The target was Regulator of microtubule dynamics protein 1 from Araneus ventricosus, possibly a single domain of it: MERAVELNPQDSTSYYLIGEWCYAFADMPWYQRKVAAAIFASPPTSTYDEALKYFEKAEETNPLFYSMNLLMMGKCYLKINDKEKAVKYLKQARDYLVKTPDDQKAHEEAEKLLKDLIS

The starting design was an 87-residue minibinder: MSVFAAFMQAFAELILAIASNPNLSVDEKIEVVEGAIRDAEYYFPKYKRLRREQGQVGELEEDDRIYRRILRKYRRALRRLRRRRAQ

Here is the predicted structure of the unmutated complex.
Amino acid sequence: MERAVELNPQDSTSYYLIGEWCYAFADMPWYQRKVAAAIFASPPTSTYDEALKYFEKAEETNPLFYSMNLLMMGKCYLKINDKEKAVKYLKQARDYLVKTPDDQKAHEEAEKLLKDLIS
Amino acid sequence: MSVFAAFMQAFAELILAIASNPNLSVDEKIEVVEGAIRDAEYYFPKYKRLRREQGQVGELEEDDRIYRRILRKYRRALRRLRRRRAQ
């Protein structure tokens, strides 16, 4: 029976969804700002870095479990200006075996992003 | 309880504290609580789908109870805020 949720390899899906939630906040600074103004004594740090932390935790926990996680790692690295790592993970998302609609979405978006980076 | 449900609980406590914060207008509080409801209703079903696709279903009944409890708290707070705005 699973006891330590934070260290459980089966929690990769949880880390991915927390990462996606954090990534969406980074794209909505007005909502983040309202939460921070009401609660926090200091402004939050970059939320793309926080999202990336969760996506990396998901990948560490269960490597290659989800093509969208690879795509999102690539997108976070673009947002924080690490082109080399962005290309690395976008290629993995592009080349991931497509079995589900999510895999197809990750493939198409990664391919588009890679083409933009080459130009 | 999953890591995701624990995250939702912590986030909900933050949102409900905002709903009681005197530094925000009633309209701002409504906006925050409505946003939290939309986020929960978007991410939790996606979470369940992905857990099932990974064969990881053992915690889903407890997680669902936690989710529904959080939504009830949000909706109650939202109803109270809307009554205050109408007055």

The site was a mostly helical surface. The binder's first helix lay along the target's Ser14, Tyr15, Leu17, Ile18 and Trp21 and reached Val35 and Ile39. Its second helix also met target Leu17 and Trp21, along with the polar Thr13, Glu20 and Asp102. All structures and binding outcomes described here came from prediction, not experiment.

## Mutant 1: position 7

The first substitution was phenylalanine 7 to valine, removing a ring that lay against target Ile18 and Trp21. The mutant was predicted to bind worse. Valine kept only the Ile18 contact, and was probably too short to bridge both hydrophobic side chains.

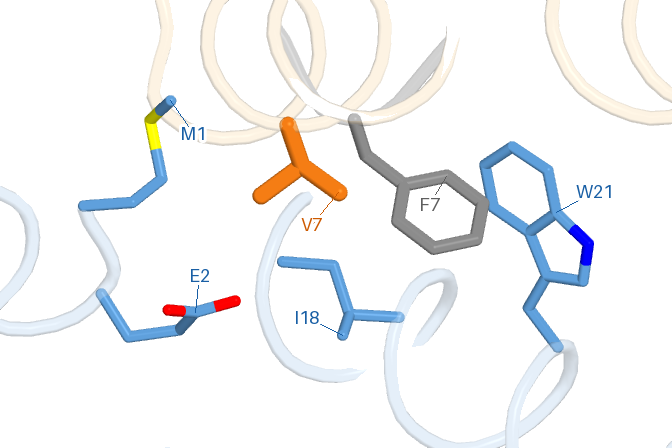
Phenylalanine 7 to valine near target Ile18 and Trp21, with the old side chain gray, the new one orange and target residues blue. In every panel, a dashed line is a polar contact in that particular model; the text follows the consensus of the predictions, so the two can differ.

## Mutant 2: positions 11 and 43

Phenylalanine 11 to leucine was paired with tyrosine 43 to glutamate. Both rings had touched target Trp21, and the tyrosine also met Leu17 and Glu20. This mutant ranked far lower. Both replacements still reached Trp21, but binder Asp39 lost its hydrogen bond to it. Glu43 put a negative charge beside target Glu20, so repulsion plausibly contributed, though the leucine may have too.

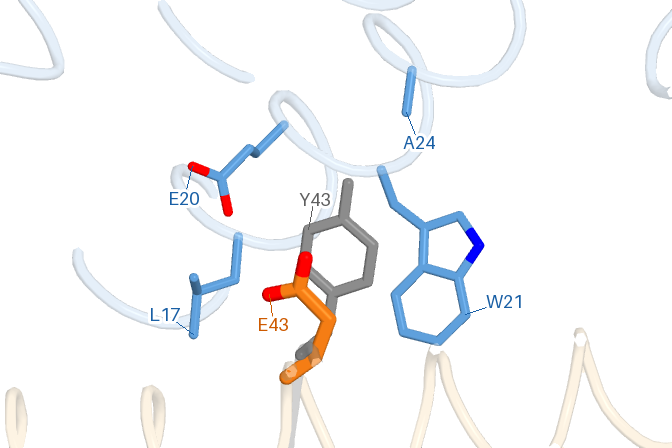
Tyrosine 43 to glutamate, with target Leu17, Glu20 and Trp21.

## Mutant 3: position 17

Alanine 17 to serine altered a first-helix residue with no lasting target contact. The ranking was essentially unchanged. Serine found no partner either, so its hydroxyl apparently added nothing.

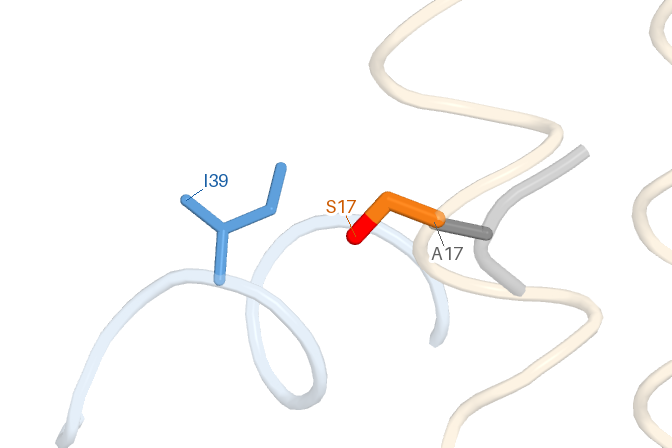
Alanine 17 to serine, with target Ile39.

## Mutant 4: positions 7 and 43

Phenylalanine 7 to isoleucine came with tyrosine 43 to phenylalanine. The old rings shared target Trp21, the first also touching Ile18 and the second Leu17 and Glu20. The predicted effect was negative. Binder Ile7 missed Trp21, as valine had, while Phe43 kept Glu20 and Trp21. That parallel suggested position 7 as the cause, without proving it.

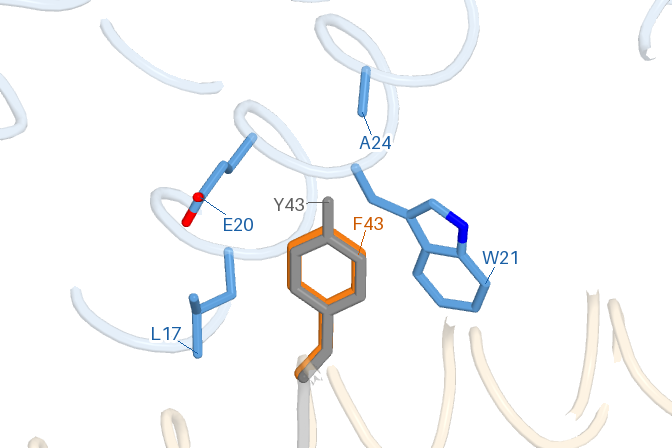
Tyrosine 43 to phenylalanine, with target Leu17, Glu20 and Trp21.

## Mutant 5: positions 21 and 40

Asparagine 21 to isoleucine changed a loop residue without a steady contact, and alanine 40 to leucine changed one that grazed target Trp21. The pair ranked level with the best design so far. Binder Ile21 reached target Ala38, but Leu40 still only grazed Trp21, and binder Met8 lost touch with it. Gains and losses may have cancelled.

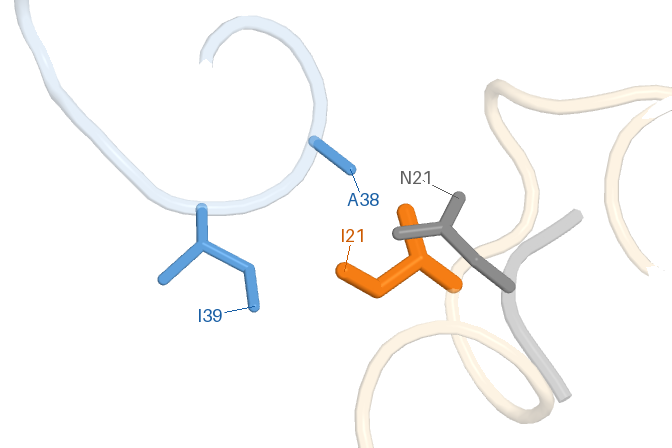
Asparagine 21 to isoleucine, with target Ala38 and Ile39.

## Mutant 6: position 54

Glutamine 54 to asparagine shortened a side chain that brushed target Thr13, Asn62 and Phe65. The predicted effect was neutral. Asparagine formed a hydrogen bond with Thr13, but at the interface's edge such a bond probably just replaces one to water.

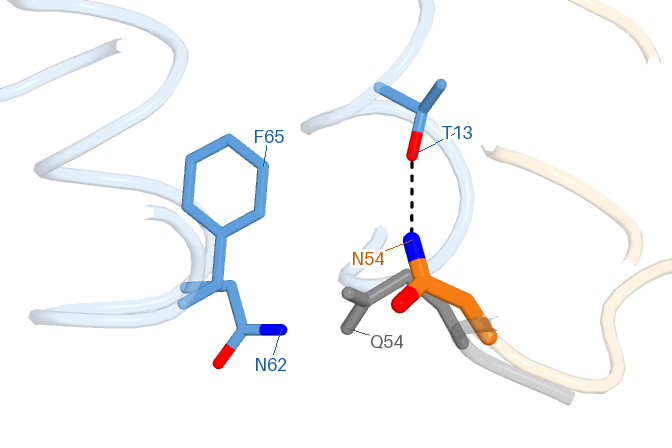
Glutamine 54 to asparagine, with target Thr13, Asn62 and Phe65.

## Mutant 7: positions 40 and 47

Alanine 40 to methionine accompanied tyrosine 47 to leucine. The alanine had been marginally in touch with target Trp21, and the tyrosine with Thr13, Ser14 and Leu17. Predicted binding hardly moved. Binder Leu47 settled against Thr13 and Leu17, and Met40 against Trp21. Binder Met8 again lost Trp21, so one contact may simply have replaced another.

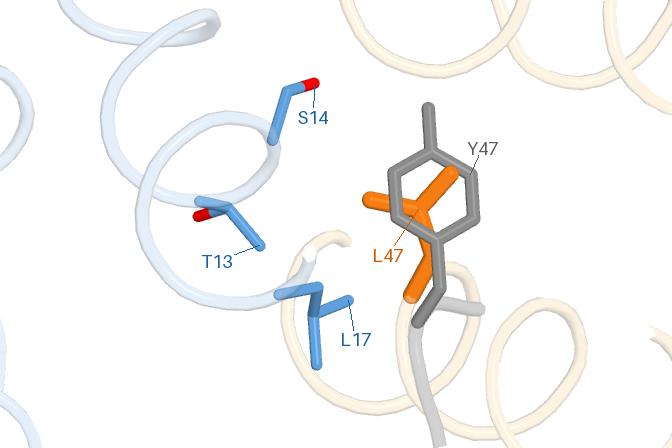
Tyrosine 47 to leucine, with target Thr13, Ser14 and Leu17.

## Mutant 8: positions 17 and 36

Alanine 17 to leucine and alanine 36 to isoleucine enlarged two residues that lacked steady target contacts. The calculation disfavored the pair. Binder Ile36 made a backbone hydrogen bond to target Tyr31, but binder Ile18 lost target Val35 and Ile39, and binder Phe4 lost target Ile18. Added bulk at either position may have unseated the first helix.

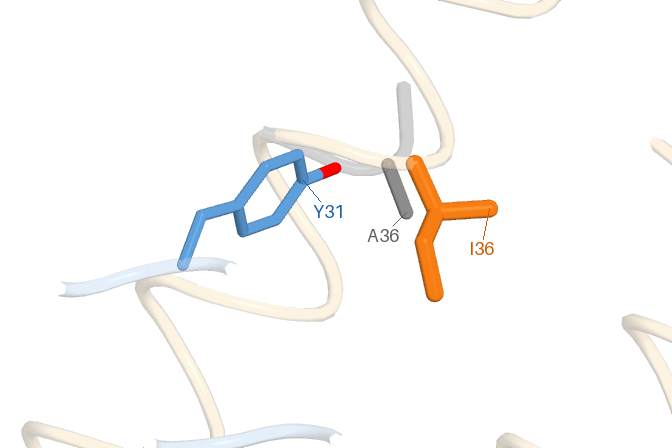
Alanine 36 to isoleucine, with target Tyr31.

## Mutant 9: positions 7 and 54

Phenylalanine 7 to valine returned, now with glutamine 54 to isoleucine. The ring had spanned target Ile18 and Trp21, while the glutamine skimmed Thr13, Asn62 and Phe65. The result was a far poorer predicted binder. Valine again missed Trp21, and binder Ile54 only brushed target Ser12 and Thr13. The drop exceeded that for valine alone, suggesting that isoleucine added a cost in this polar spot.

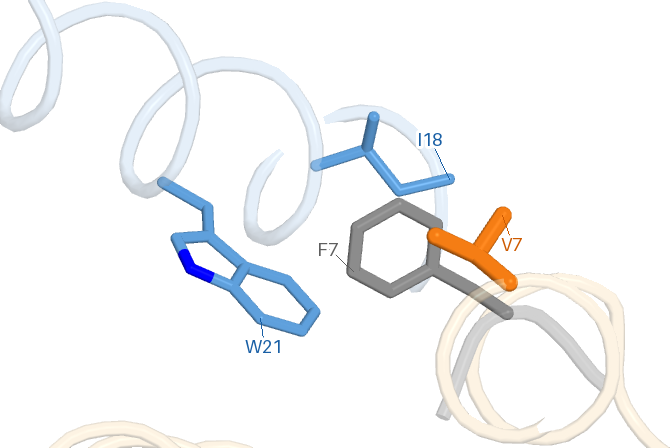
Phenylalanine 7 to valine, with target Ile18 and Trp21.

## Mutant 10: positions 4 and 49

Phenylalanine 4 to methionine was combined with arginine 49 to methionine. The phenylalanine had nestled among target Ser14, Leu17, Ile18 and Trp21, with a backbone hydrogen bond to Ser14, and the arginine had formed a salt bridge with target Asp102. The mutant ranked lower. Binder Met4 retained only Leu17 and Trp21, and Met49 had no steady partner. Either loss could explain the decline.

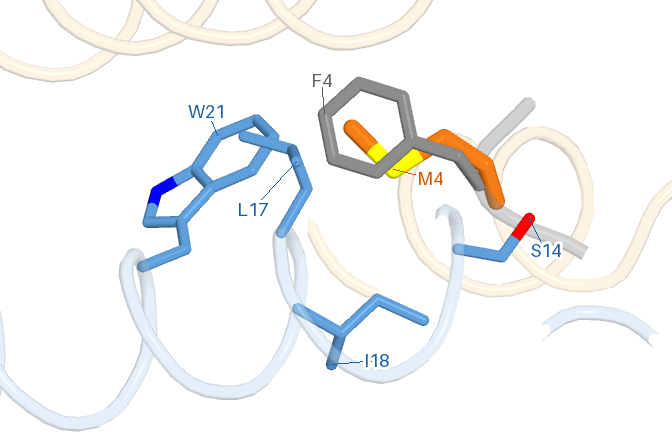
Phenylalanine 4 to methionine, with target Ser14, Leu17, Ile18 and Trp21.

## Mutant 11: position 4

Phenylalanine 4 to tyrosine added a hydroxyl to the ring lying among target Ser14, Leu17, Ile18 and Trp21. The mutant was predicted to bind worse. Tyrosine kept the other contacts but lost Trp21, as did binder Met8. This hydrophobic niche apparently suited a plain ring better than a longer one with a polar tip.

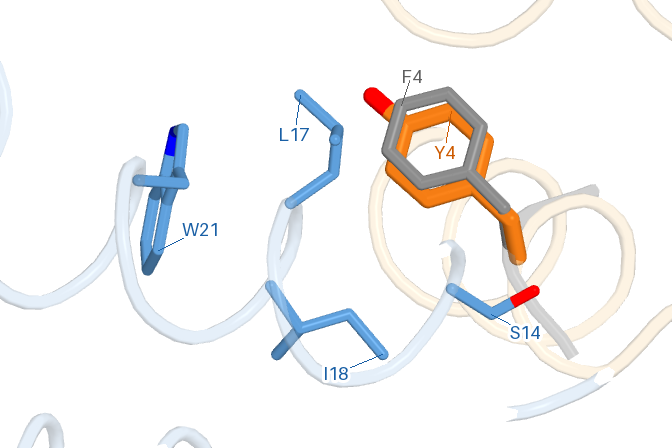
Phenylalanine 4 to tyrosine, with target Ser14, Leu17, Ile18 and Trp21.

## Mutant 12: positions 3 and 7

Valine 3 to phenylalanine joined phenylalanine 7 to isoleucine. The valine had contacted target Asp11, Ser14 and Tyr15, and the phenylalanine Ile18 and Trp21. The predicted effect was strongly negative. Binder Phe3 lay against target Tyr15 and Ile18, Ile7 missed Trp21, and binder Phe4 lost both Ile18 and Trp21. The new ring may have crowded its neighbor, compounding the loss at position 7.

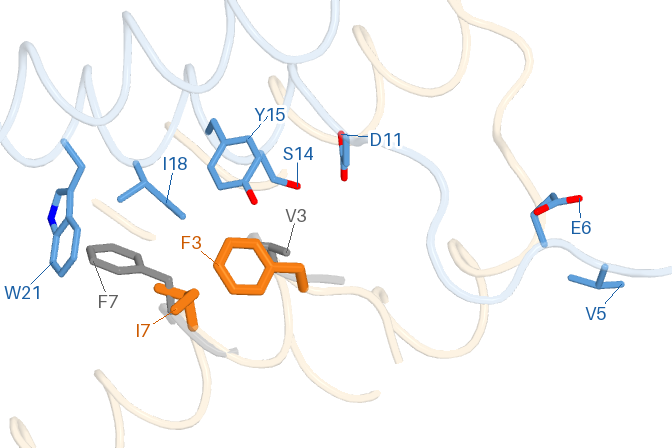
Valine 3 to phenylalanine and phenylalanine 7 to isoleucine, with target residues including Ser14, Tyr15, Ile18 and Trp21.

## Mutant 13: positions 4 and 14

Phenylalanine 4 to tryptophan enlarged the ring among target Ser14, Leu17, Ile18 and Trp21, while leucine 14 to phenylalanine replaced a residue touching target Ile39. The calculation disfavored this mutant. Binder Phe14 kept Ile39 and added Val35, but Trp4 lost Trp21, as tyrosine had. A poor fit at position 4 seemed likely, although neither substitution was tested alone.

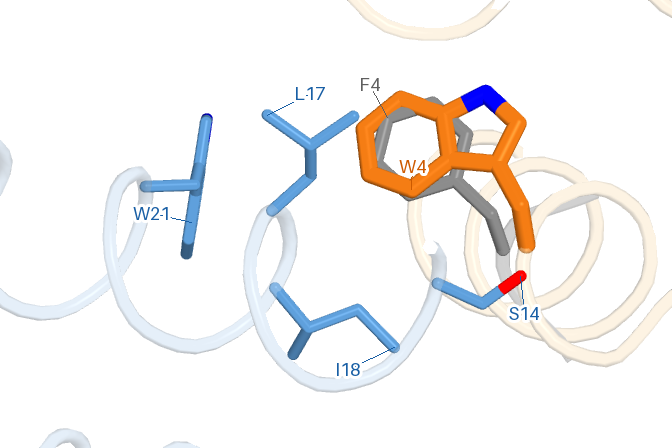
Phenylalanine 4 to tryptophan, with target Ser14, Leu17, Ile18 and Trp21.

## Mutant 14: positions 11 and 18

Phenylalanine 11 to histidine came with isoleucine 18 to alanine. The phenylalanine had rested on target Trp21, and the isoleucine on Val35 and Ile39. The mutant was predicted to bind better and became the best design so far, carrying both substitutions forward. Binder His11 kept Trp21 and added target Phe25, while Ala18 retained only Ile39. Smaller side chains may have let the helix settle, but neither could be credited alone.

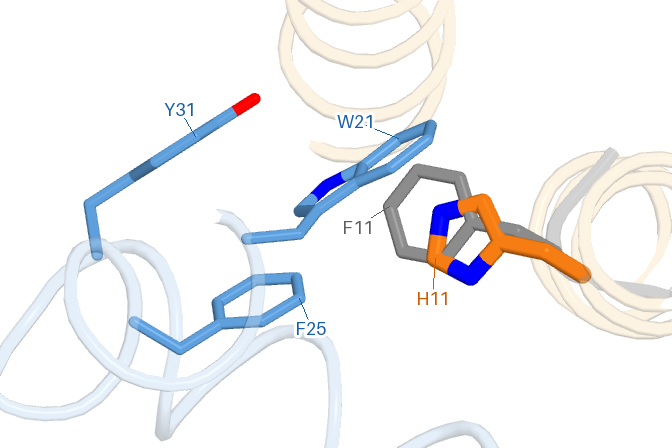
Phenylalanine 11 to histidine, with target Trp21, Phe25 and Tyr31.

## Mutant 15: position 43

Tyrosine 43 to valine removed the ring lying across target Leu17, Glu20 and Trp21. This was a poorer predicted binder than the best design so far. Valine reached Leu17 and Trp21 but not Glu20, probably covering too little surface to replace a ring.

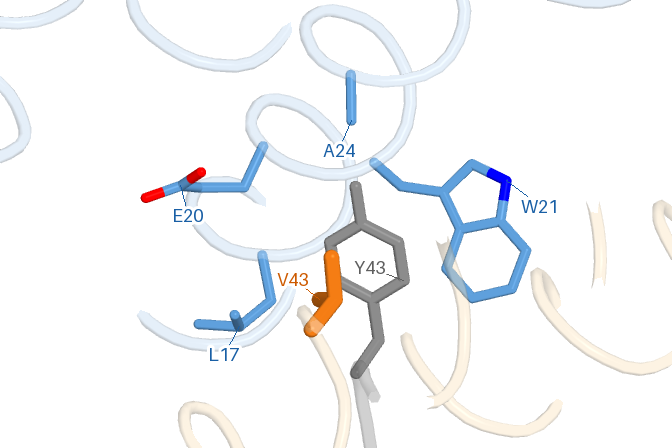
Tyrosine 43 to valine, with target Leu17, Glu20 and Trp21.

## Mutant 16: position 35

Glycine 35 to phenylalanine added a side chain where the second helix had no steady target contact. The calculation favored it, and it was kept in the best design so far. The ring met target Trp30 and Tyr31, which binder Glu31 and Val32, respectively, now also touched. Covering this aromatic patch likely explained the gain, and replacing a flexible glycine may have steadied the helix.

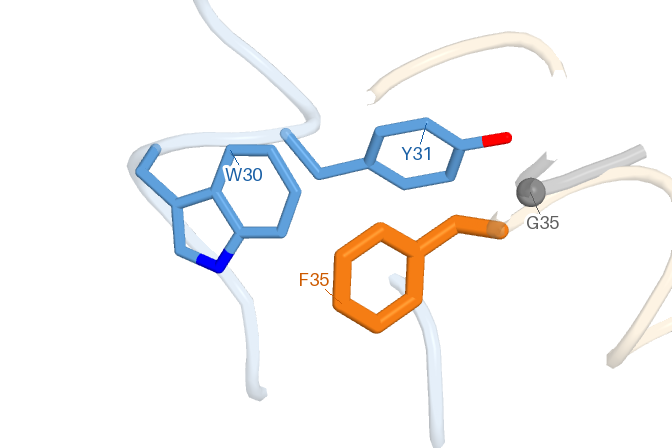
Glycine 35 to phenylalanine, with target Trp30 and Tyr31.

## Mutant 17: positions 39 and 56

Aspartate 39 to leucine was paired with glutamine 56 to alanine. In the best design so far, the aspartate lay against target Trp21 and the glutamine hydrogen-bonded to Thr13. The mutant ranked lower. Binder Leu39 touched Trp21 and Phe25, and Ala56 touched target Gln10, but the binder shifted, and its Asn21 lost a hydrogen bond to the backbone of target Ala38. The lost polar contacts may have outweighed the hydrophobic gains.

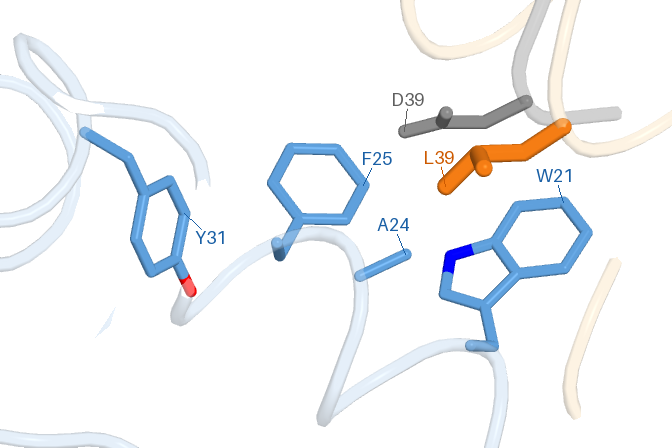
Aspartate 39 to leucine, with target Trp21, Phe25 and Tyr31.

## Mutant 18: position 43

Tyrosine 43 to phenylalanine, this time alone, took the hydroxyl from a ring touching target Glu20 and Trp21. The calculation showed no real preference, and tyrosine stayed. Phenylalanine kept both contacts and added Leu17. The hydroxyl thus seemed dispensable, supporting position 7 as the source of mutant 4's decline.

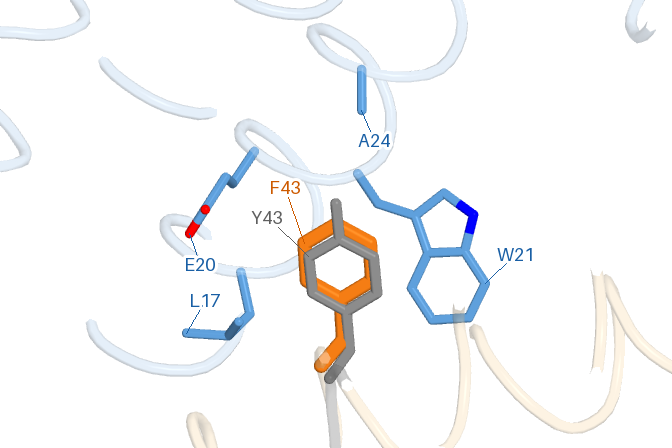
Tyrosine 43 to phenylalanine, with target Leu17, Glu20 and Trp21.

## Mutant 19: position 43

Tyrosine 43 to aspartate put a short acid in place of the ring against target Glu20 and Trp21. The predicted effect was negative. Aspartate lost Trp21 and sat close to Glu20, so lost packing and charge repulsion probably both mattered.

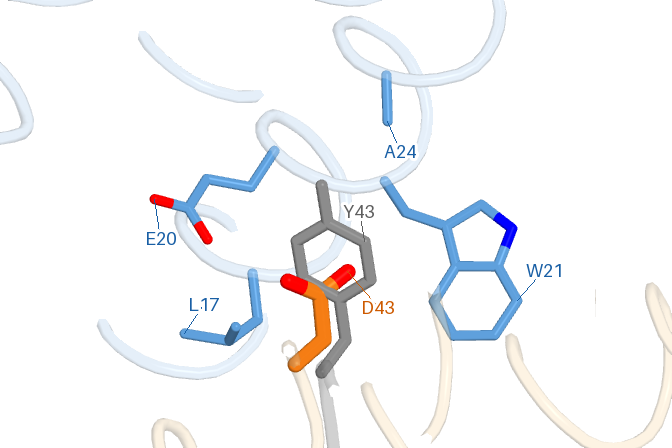
Tyrosine 43 to aspartate, with target Leu17, Glu20 and Trp21.

## The final design

The best design overall was mutant 16, which ranked far higher than the start and had a confidently predicted interface. It carried phenylalanine 11 to histidine, isoleucine 18 to alanine and glycine 35 to phenylalanine: MSVFAAFMQAHAELILAAASNPNLSVDEKIEVVEFAIRDAEYYFPKYKRLRREQGQVGELEEDDRIYRRILRKYRRALRRLRRRRAQ

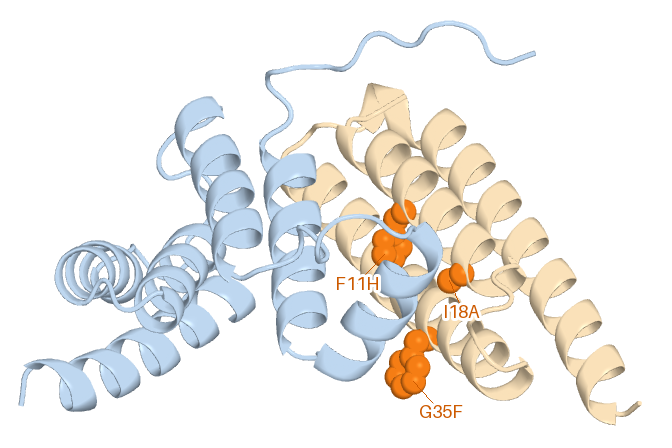
The final complex, with the target pale blue, the binder pale orange and side chains that differ from the start as orange spheres.

The predictions favored a binder that surrounded target Trp21 and covered neighboring Leu17 and Ile18. Phenylalanine suited binder positions 4 and 7 best among the residues tried. Position 43 called for an aromatic ring, tyrosine or phenylalanine, and a phenylalanine at 35 extended the interface onto target Trp30 and Tyr31. Histidine at 11 and alanine at 18 were favored as a pair. The final model also held salt bridges from binder Lys46 to target Glu20 and from Arg49 to target Asp102, though neither was tested alone.

The calculation argued against smaller aliphatic residues at binder positions 7 and 43, larger rings at 4, and acids at 43 beside target Glu20. Extra bulk at 3, or at 17 and 36 together, appeared only in disfavored mutants. New contacts around 40, 47 and 54 brought no predicted gain, so the better guide was to cover fresh aromatic surface while preserving the rings around target Trp21.